Our target is a VRR-NUC domain-containing protein from Gammaproteobacteria. The site we are looking at combines a beta strand, the helices beside it and some nearby loops, and the binder is a nanobody.

Here is the target sequence: MHCVATEHAEQVALMRWAAAAVKRHPDLALLFAIPNGGQRHKLVAAKLRAEGVRPGVPDLFLPAPRGPHHGLFVEMKRTVGGAVSSVQKVWHRELAARGYHVVVCRGWEQAQAAILEYLCMTGVA

And here is the starting nanobody: EVQLQASGGGLVQAGGSLRLSCAASGRTFGDYAMAWFRQAPGKEREFVTAISGLGFIKSYTDSVKGRFTISRDNAKNTVYLEMNSLKPEDTAVYYCATPKNRGYVDVEDEDFYAYWGQGTQVTVSS

Backbone model:
Amino acid sequence: MHCVATEHAEQVALMRWAAAAVKRHPDLALLFAIPNGGQRHKLVAAKLRAEGVRPGVPDLFLPAPRGPHHGLFVEMKRTVGGAVSSVQKVWHRELAARGYHVVVCRGWEQAQAAILEYLCMTGVA
Amino acid sequence: EVQLQASGGGLVQAGGSLRLSCAASGRTFGDYAMAWFRQAPGKEREFVTAISGLGFIKSYTDSVKGRFTISRDNAKNTVYLEMNSLKPEDTAVYYCATPKNRGYVDVEDEDFYAYWGQGTQVTVSS
Repeated sequence: MHCVATEHAEQVALMRWAAAAVKRHPDLALLFAIPNGGQRHKLVAAKLRAEGVRPGVPDLFLPAPRGPHHGLFVEMKRTVGGAVSSVQKVWHRELAARGYHVVVCRGWEQAQAAILEYLCMTGVA
Repeated sequence: EVQLQASGGGLVQAGGSLRLSCAASGRTFGDYAMAWFRQAPGKEREFVTAISGLGFIKSYTDSVKGRFTISRDNAKNTVYLEMNSLKPEDTAVYYCATPKNRGYVDVEDEDFYAYWGQGTQVTVSS
């Protein structure tokens, strides 16, 4: 149990890979994390909500079109555990309906594979 | 309309191997996930494995990891399941499935899949 990395640790590993891979895949410079609210303090949480932070939005966004897709959203999870909440499922469905590619990834290596796959996508909408 | 045809099942001794195929028609499948589910007699249908549209992502239920390999050939619109080291508990009807929408979300949840093959029987004798 103590060997399973946190979701945070997995996302950090992914972002380190992405930074190192920008020369090979320039659009990775556009990959960014969507704020998740972080802190438990009520004043910080209220501030973030007032600034537009929304529960259930995926963790990462790559706003680079590929084929019929306007961009890629990535939901990060631990390799073991970490359920997709009902709020997250609603977001996944709504984003997919609007032409975004959405992937749920368990661990940074799966997320790396998903991003590389997305960058290879072609086709006409 | 999307149609899926699963084949390749049969009777095999424990420790043996089988290769299942799922031929798809009715759309271009290279953007869509494909999955295998199975249903043993008297049990609910359960997730076995899934593969992303170009094959970069593969997911397996724990009981088949290291024994089963999913792959796809998008030129043939076909998904494969190589099953090795088969056990009697692998006995089931195996169904291939694909979702209505693109993406790689909820791949273990059978409600995510809109199109299902008729299944192919795998029987593993002890």

Numbering runs sequentially along each chain, without an antibody scheme. Every structure here, and every gain, loss or lack of change in affinity, is estimated by computation rather than measured.

At the start, the nanobody uses two loops. In CDR2, the side chain of Ser52 and the backbones of Leu54, Gly55 and Phe56 hydrogen-bond to the target's Glu117, while Phe56 and Ile57 lie against the helix that carries it. In CDR3, Tyr104 and Val105 run along the target strand from Val102 to Val104. Each step makes one or more substitutions in the running best and is compared with it.

We begin with L54F and S59T in CDR2, a pair expected to reduce affinity sharply. Leu54 originally rests against the target's Glu117 and Cys120, while Ser59 only grazes its Gln110. The variant cannot be placed reliably on the target, so we have no new contacts to inspect and cannot divide the blame.

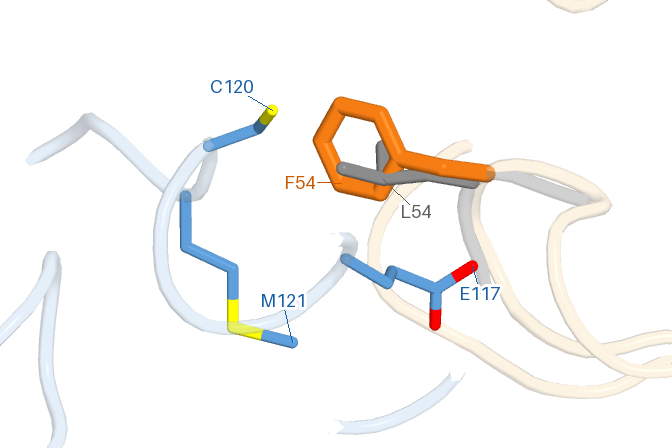
L54F beside target Glu117, Cys120 and Met121, with the old side chain gray, the new one orange and target residues blue. Here and below, any dashes link polar atoms that lie close in one sampled model; the text counts only contacts that most of the models share.

Next is G103N in CDR3, which is expected to enhance affinity. Glycine hardly reaches the target. Asparagine hydrogen-bonds to the target's His69 and the backbone of Ala96, and its own backbone bonds to target His101 and Val102. Its neighbour Tyr104 gives up a backbone bond to Val102 but settles against the target's His92, Val102 and Val104. A short polar side chain seems to anchor the loop by reaching unused partners. We carry G103N forward.

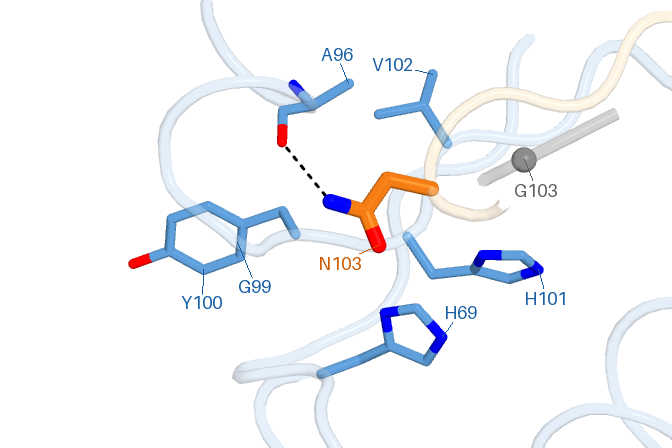
G103N with target His69, Ala96, His101 and Val102.

With V105A, we get a large expected reduction in affinity. In the running best, Val105 pairs its backbone with the target's Val102 and Val104 and leans on Val103. Alanine instead touches target His92. Valine favours an extended backbone more than alanine does, which may explain why the strand pairing goes. Valine stays.

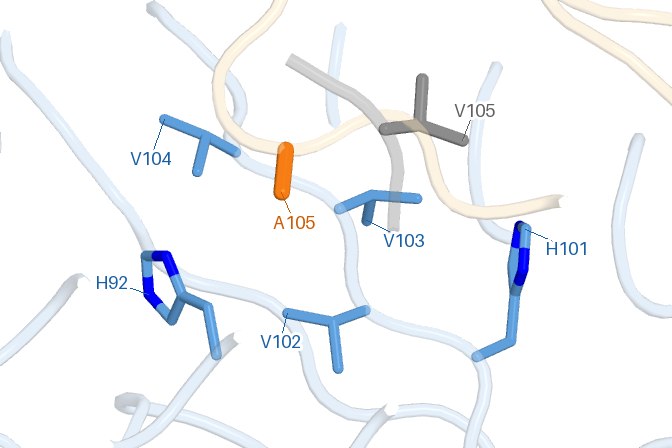
V105A with target His92 and the strand from His101 to Val104.

Back in CDR2, L54V together with I57R is expected to reduce affinity greatly. Ile57 covers the target's Gln110, Ala113 and Ala114, whereas arginine keeps only Ala114. Val54 still touches target Glu117, but the backbone bonds to it from binder positions 54 to 56 disappear. Either a charge on a largely nonpolar patch or branching close to the backbone could be disturbing the loop.

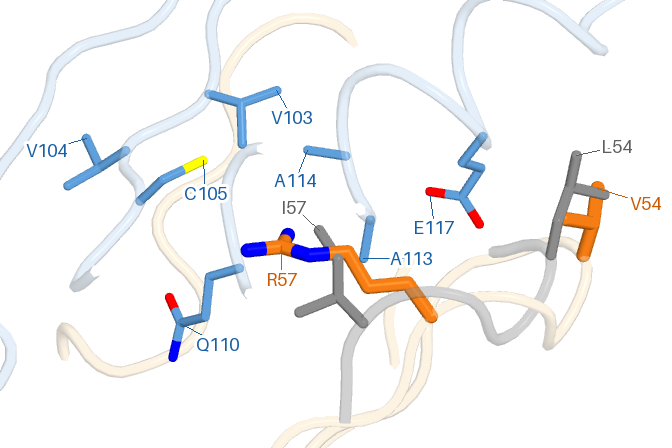
L54V and I57R with target Gln110, Ala113, Ala114 and Glu117.

The next step combines L54I with Y104F, and expected affinity falls steeply. Leu54 normally contacts the target's Glu117, and Tyr104 hydrogen-bonds to its His92. Phenylalanine lacks tyrosine's hydroxyl, and isoleucine moves the branch point, but the variant has no dependable binding geometry to show which matters.

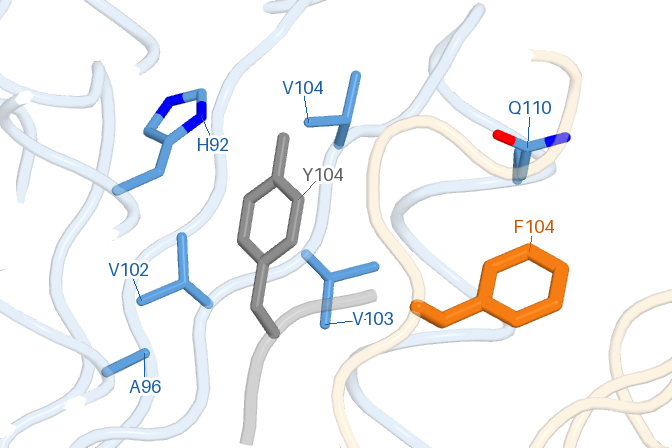
Y104F, laid onto the earlier design's pose, near target His92, Val102 and Val104.

Now take F56L with D106V, which is expected to reduce affinity severely. Phe56 spreads over the target's Ala113, Leu116, Glu117 and Cys120, and Asp106 in CDR3 forms a salt bridge with its Arg106. The pair removes both a broad ring and a complementary charge. Either loss could matter, and the variant's position on the target is uncertain.

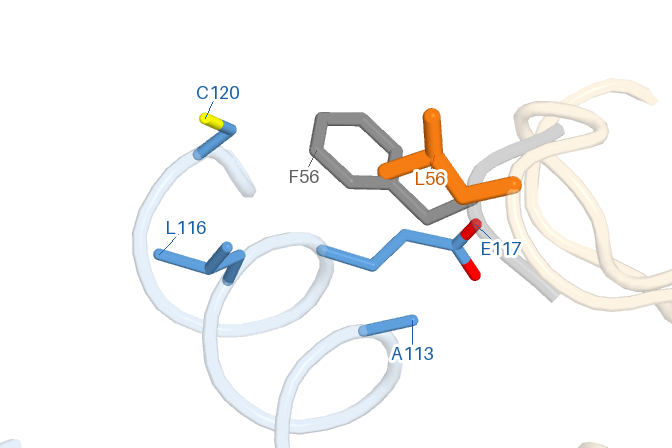
F56L with target Ala113, Leu116, Glu117 and Cys120.

A large reduction in affinity is also expected from L54N plus V105D. Both replace hydrophobic side chains with polar ones, one beside the target's Glu117 and the other against its Val103. Burying aspartate at the paired strand would plausibly be costly, although no trustworthy complex emerges to support that reading.

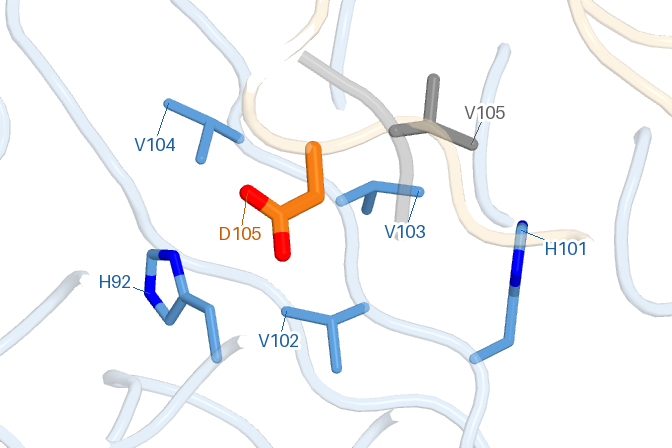
V105D with target His92 and His101 through Val104.

V105I, on its own, is expected to leave affinity essentially unchanged. Isoleucine preserves the backbone pairing with target Val102 and Val104, still touches Val103, and also reaches His101. A beta-branched hydrophobic residue appears to suit this position, with no evident reward for extra size. The running best keeps valine.

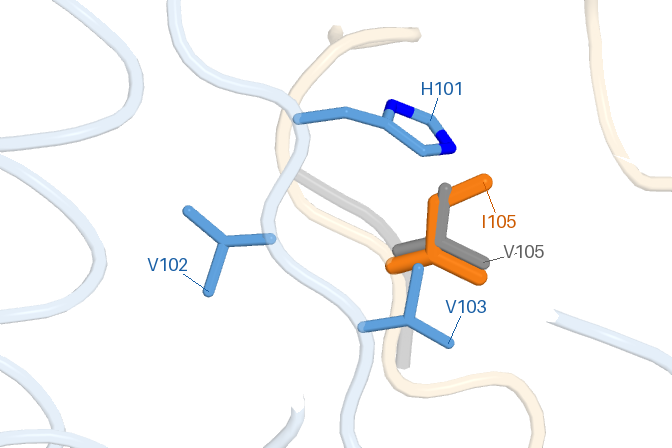
V105I with target His101, Val102 and Val103.

We turn to S52H, which is expected to reduce affinity dramatically. Serine's small hydroxyl hydrogen-bonds to the target's Glu117. A histidine ring may be too bulky where CDR2 closes around that carboxylate, but this is an inference, since the variant has no reliable placement.

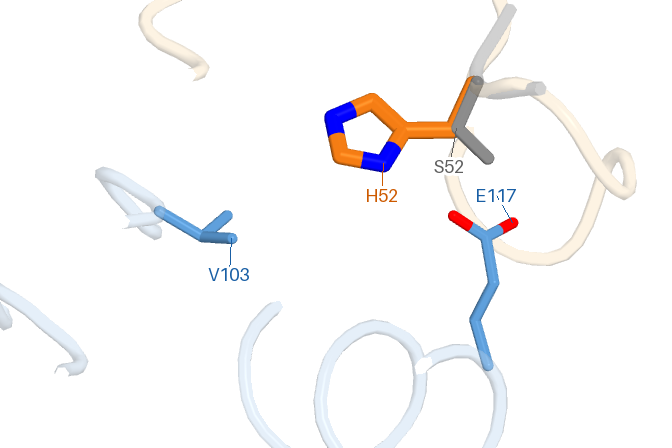
S52H with target Val103 and Glu117.

For I57M, the expectation is enhanced affinity. Methionine keeps isoleucine's contacts with the target's Gln110 and Ala113, and trades Ala114 for Val103 on the strand. The binder's Ser59 also gains a hydrogen bond to Gln110. A longer, flexible, nonpolar side chain probably fits better between helix and strand. I57M joins G103N in the running best.

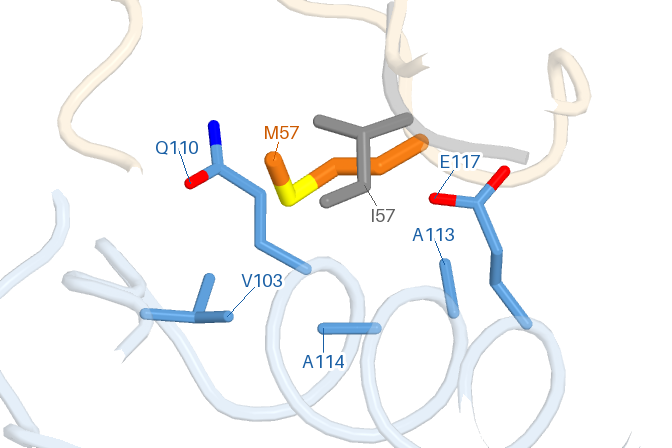
I57M with target Val103, Gln110, Ala113 and Ala114.

Pairing S59T with D106I is expected to reduce affinity substantially. Threonine retains the hydrogen bond to target Gln110. Isoleucine, however, cannot replace aspartate's salt bridge to target Arg106 and only brushes the strand, and the binder's Tyr104 loses its bond to target His92. The lost charge is a reasonable suspect, but neither substitution is tested alone.

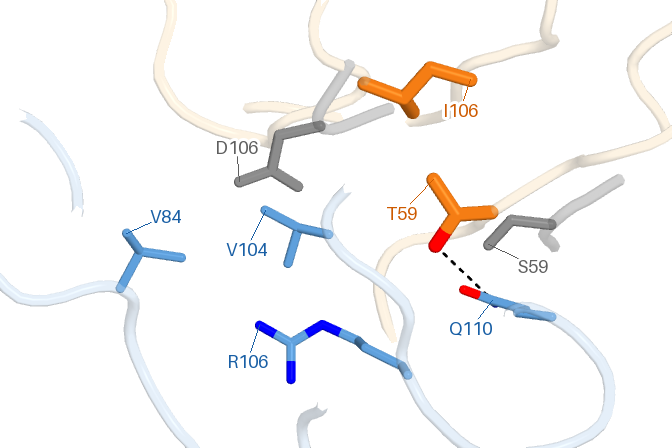
S59T and D106I with target Val104, Arg106 and Gln110.

Now L54N comes by itself, and it is expected to reduce affinity strongly. Like leucine, asparagine touches the target's Glu117 and bonds to it through the backbone. The losses lie elsewhere: the binder's Gly55 lets go of Glu117, Phe56 leaves target Ala113, and Tyr104 loses its bond to target His92. Leucine may therefore help hold the loop in a shape that seats its neighbours.

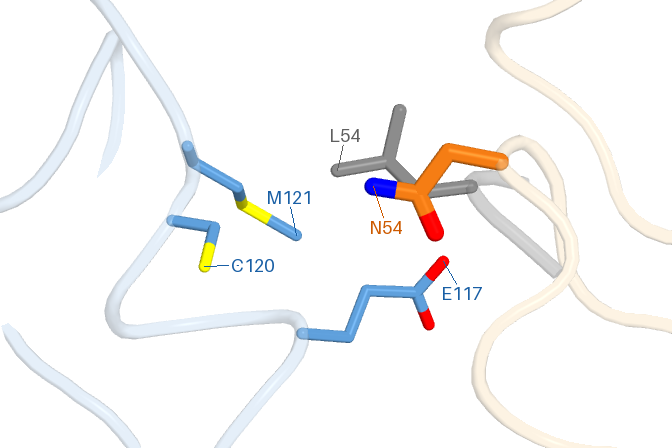
L54N with target Glu117, Cys120 and Met121.

Y104V makes little difference to expected affinity. Valine still lies against the target's His92 and Val102, though it lacks tyrosine's hydrogen bond to His92 and its contact with target Val104. Apparently neither the ring nor the hydroxyl is essential here. With no clear gain, tyrosine remains.

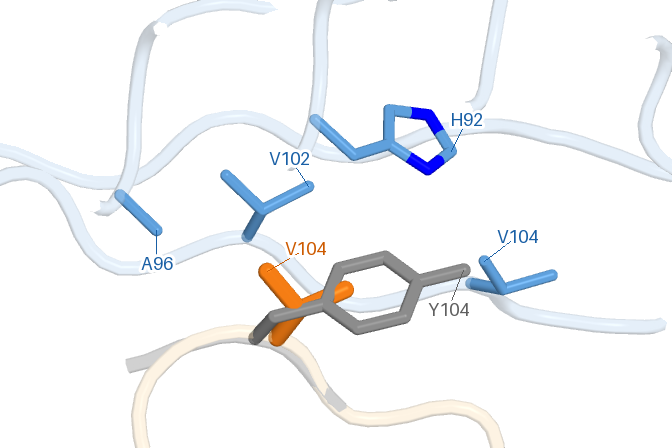
Y104V with target His92, Ala96, Val102 and Val104.

K58M, in CDR2, is expected to be about neutral for affinity. Lysine and methionine alike only skim the target's Gln110, which suggests that this side chain contributes little to the interface. We keep lysine.

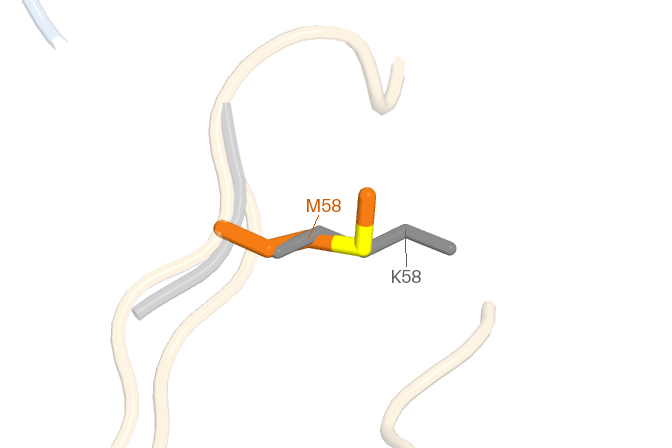
K58M, with no target residue close enough to be drawn.

Combining L54Y and F56V is expected to reduce affinity. Tyrosine keeps leucine's contacts with the target's Glu117 and adds Met121. Valine retains target Ala113 and Glu117 but falls short of Leu116 and Cys120, which phenylalanine reaches. Reduced coverage of the helix may outweigh the added contact, though the tyrosine could carry a cost of its own.

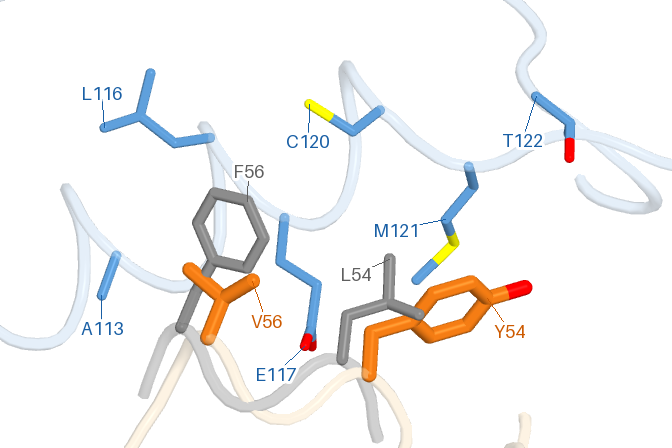
L54Y and F56V with target Ala113, Leu116, Glu117, Cys120 and Met121.

When Y104F and V105I come together, expected affinity is greatly reduced. The original residues engage the target's His92 and its strand, while the variant finds no convincing arrangement. Because V105I was tolerated earlier, suspicion falls on phenylalanine or on the combination. The missing hydroxyl alone is a poor explanation, since Y104V also removes it.

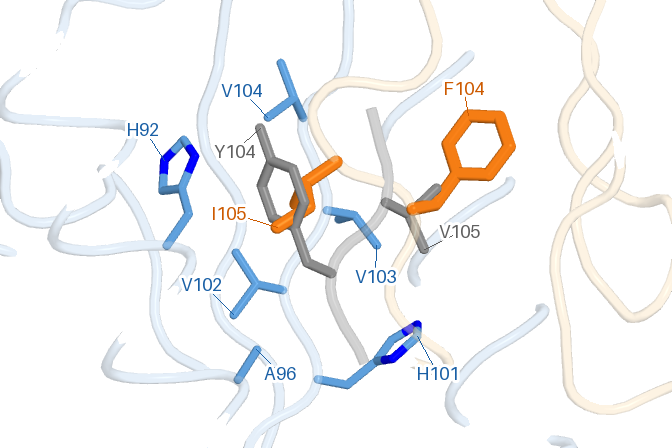
Y104F and V105I with target His92, Ala96 and His101 through Val104.

The substitution S59D is expected to reduce affinity by a wide margin. Aspartate hydrogen-bonds to the target's Gln110 just as serine does, so the local contact does not explain the result. Over in CDR3, Asn103 loses its bonds to target His69 and Ala96. Perhaps the added charge shifts how the whole nanobody sits.

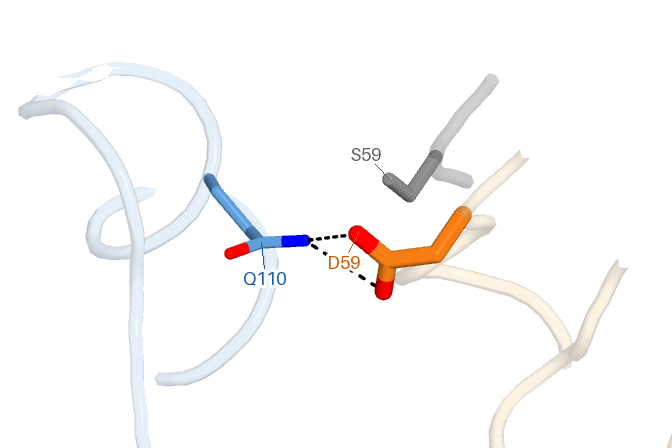
S59D with target Gln110.

Then we have S52T in CDR2 with V107L in CDR3, and together they are expected to enhance affinity. Threonine preserves serine's hydrogen bond to the target's Glu117, while neither valine nor leucine at 107 makes lasting contact with the target. The bond to target Gln110 passes from the binder's Ser59 to the backbone of Lys58. Subtle loop shaping is possible, but the contacts do not single out either substitution. Both are kept.

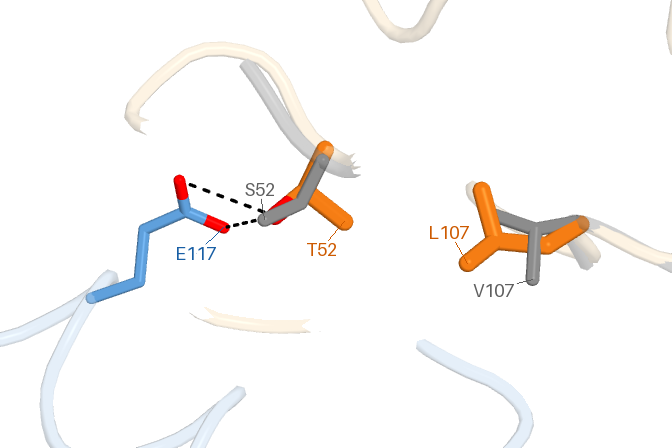
S52T and V107L, with target Glu117.

That gives us the overall best design, carrying S52T, I57M, G103N and V107L, with predicted affinity greatly enhanced over the start.

Its sequence is: EVQLQASGGGLVQAGGSLRLSCAASGRTFGDYAMAWFRQAPGKEREFVTAITGLGFMKSYTDSVKGRFTISRDNAKNTVYLEMNSLKPEDTAVYYCATPKNRNYVDLEDEDFYAYWGQGTQVTVSS

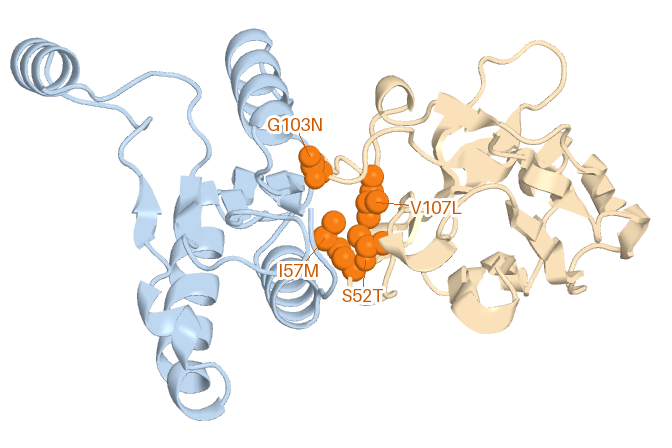
The whole final complex, with the target pale blue, the binder pale orange and side chains that differ from the start as orange spheres.

So what does this target want from a binder? At its helix, the predictions favour a CDR2 that surrounds Glu117 with hydrogen bonds, from a small hydroxyl side chain at binder position 52 and from the backbone at 54 and 55. They favour leucine at 54, a broad aromatic ring at 56, and flexible, nonpolar methionine at 57, reaching across to the target's Val103.

At the strand, they favour asparagine at binder position 103, bonding to target His69 and Ala96, and valine or isoleucine at 105 to sustain backbone pairing. Binder position 104 accepts tyrosine or valine. Acidic CDR3 residues also appear to suit the nearby positive charges: in the final model, the binder's Glu108 pairs with target Arg106 and its Asp109 with target Lys89, while Asp106 rests against the strand.

The predictions argue against histidine at binder position 52, asparagine at 54, aspartate at 59 and alanine at 105. More tentatively, because these appear only in pairs, they discourage shrinking Phe56, putting a charge at 57 or 105, using phenylalanine at 104, and making Asp106 hydrophobic.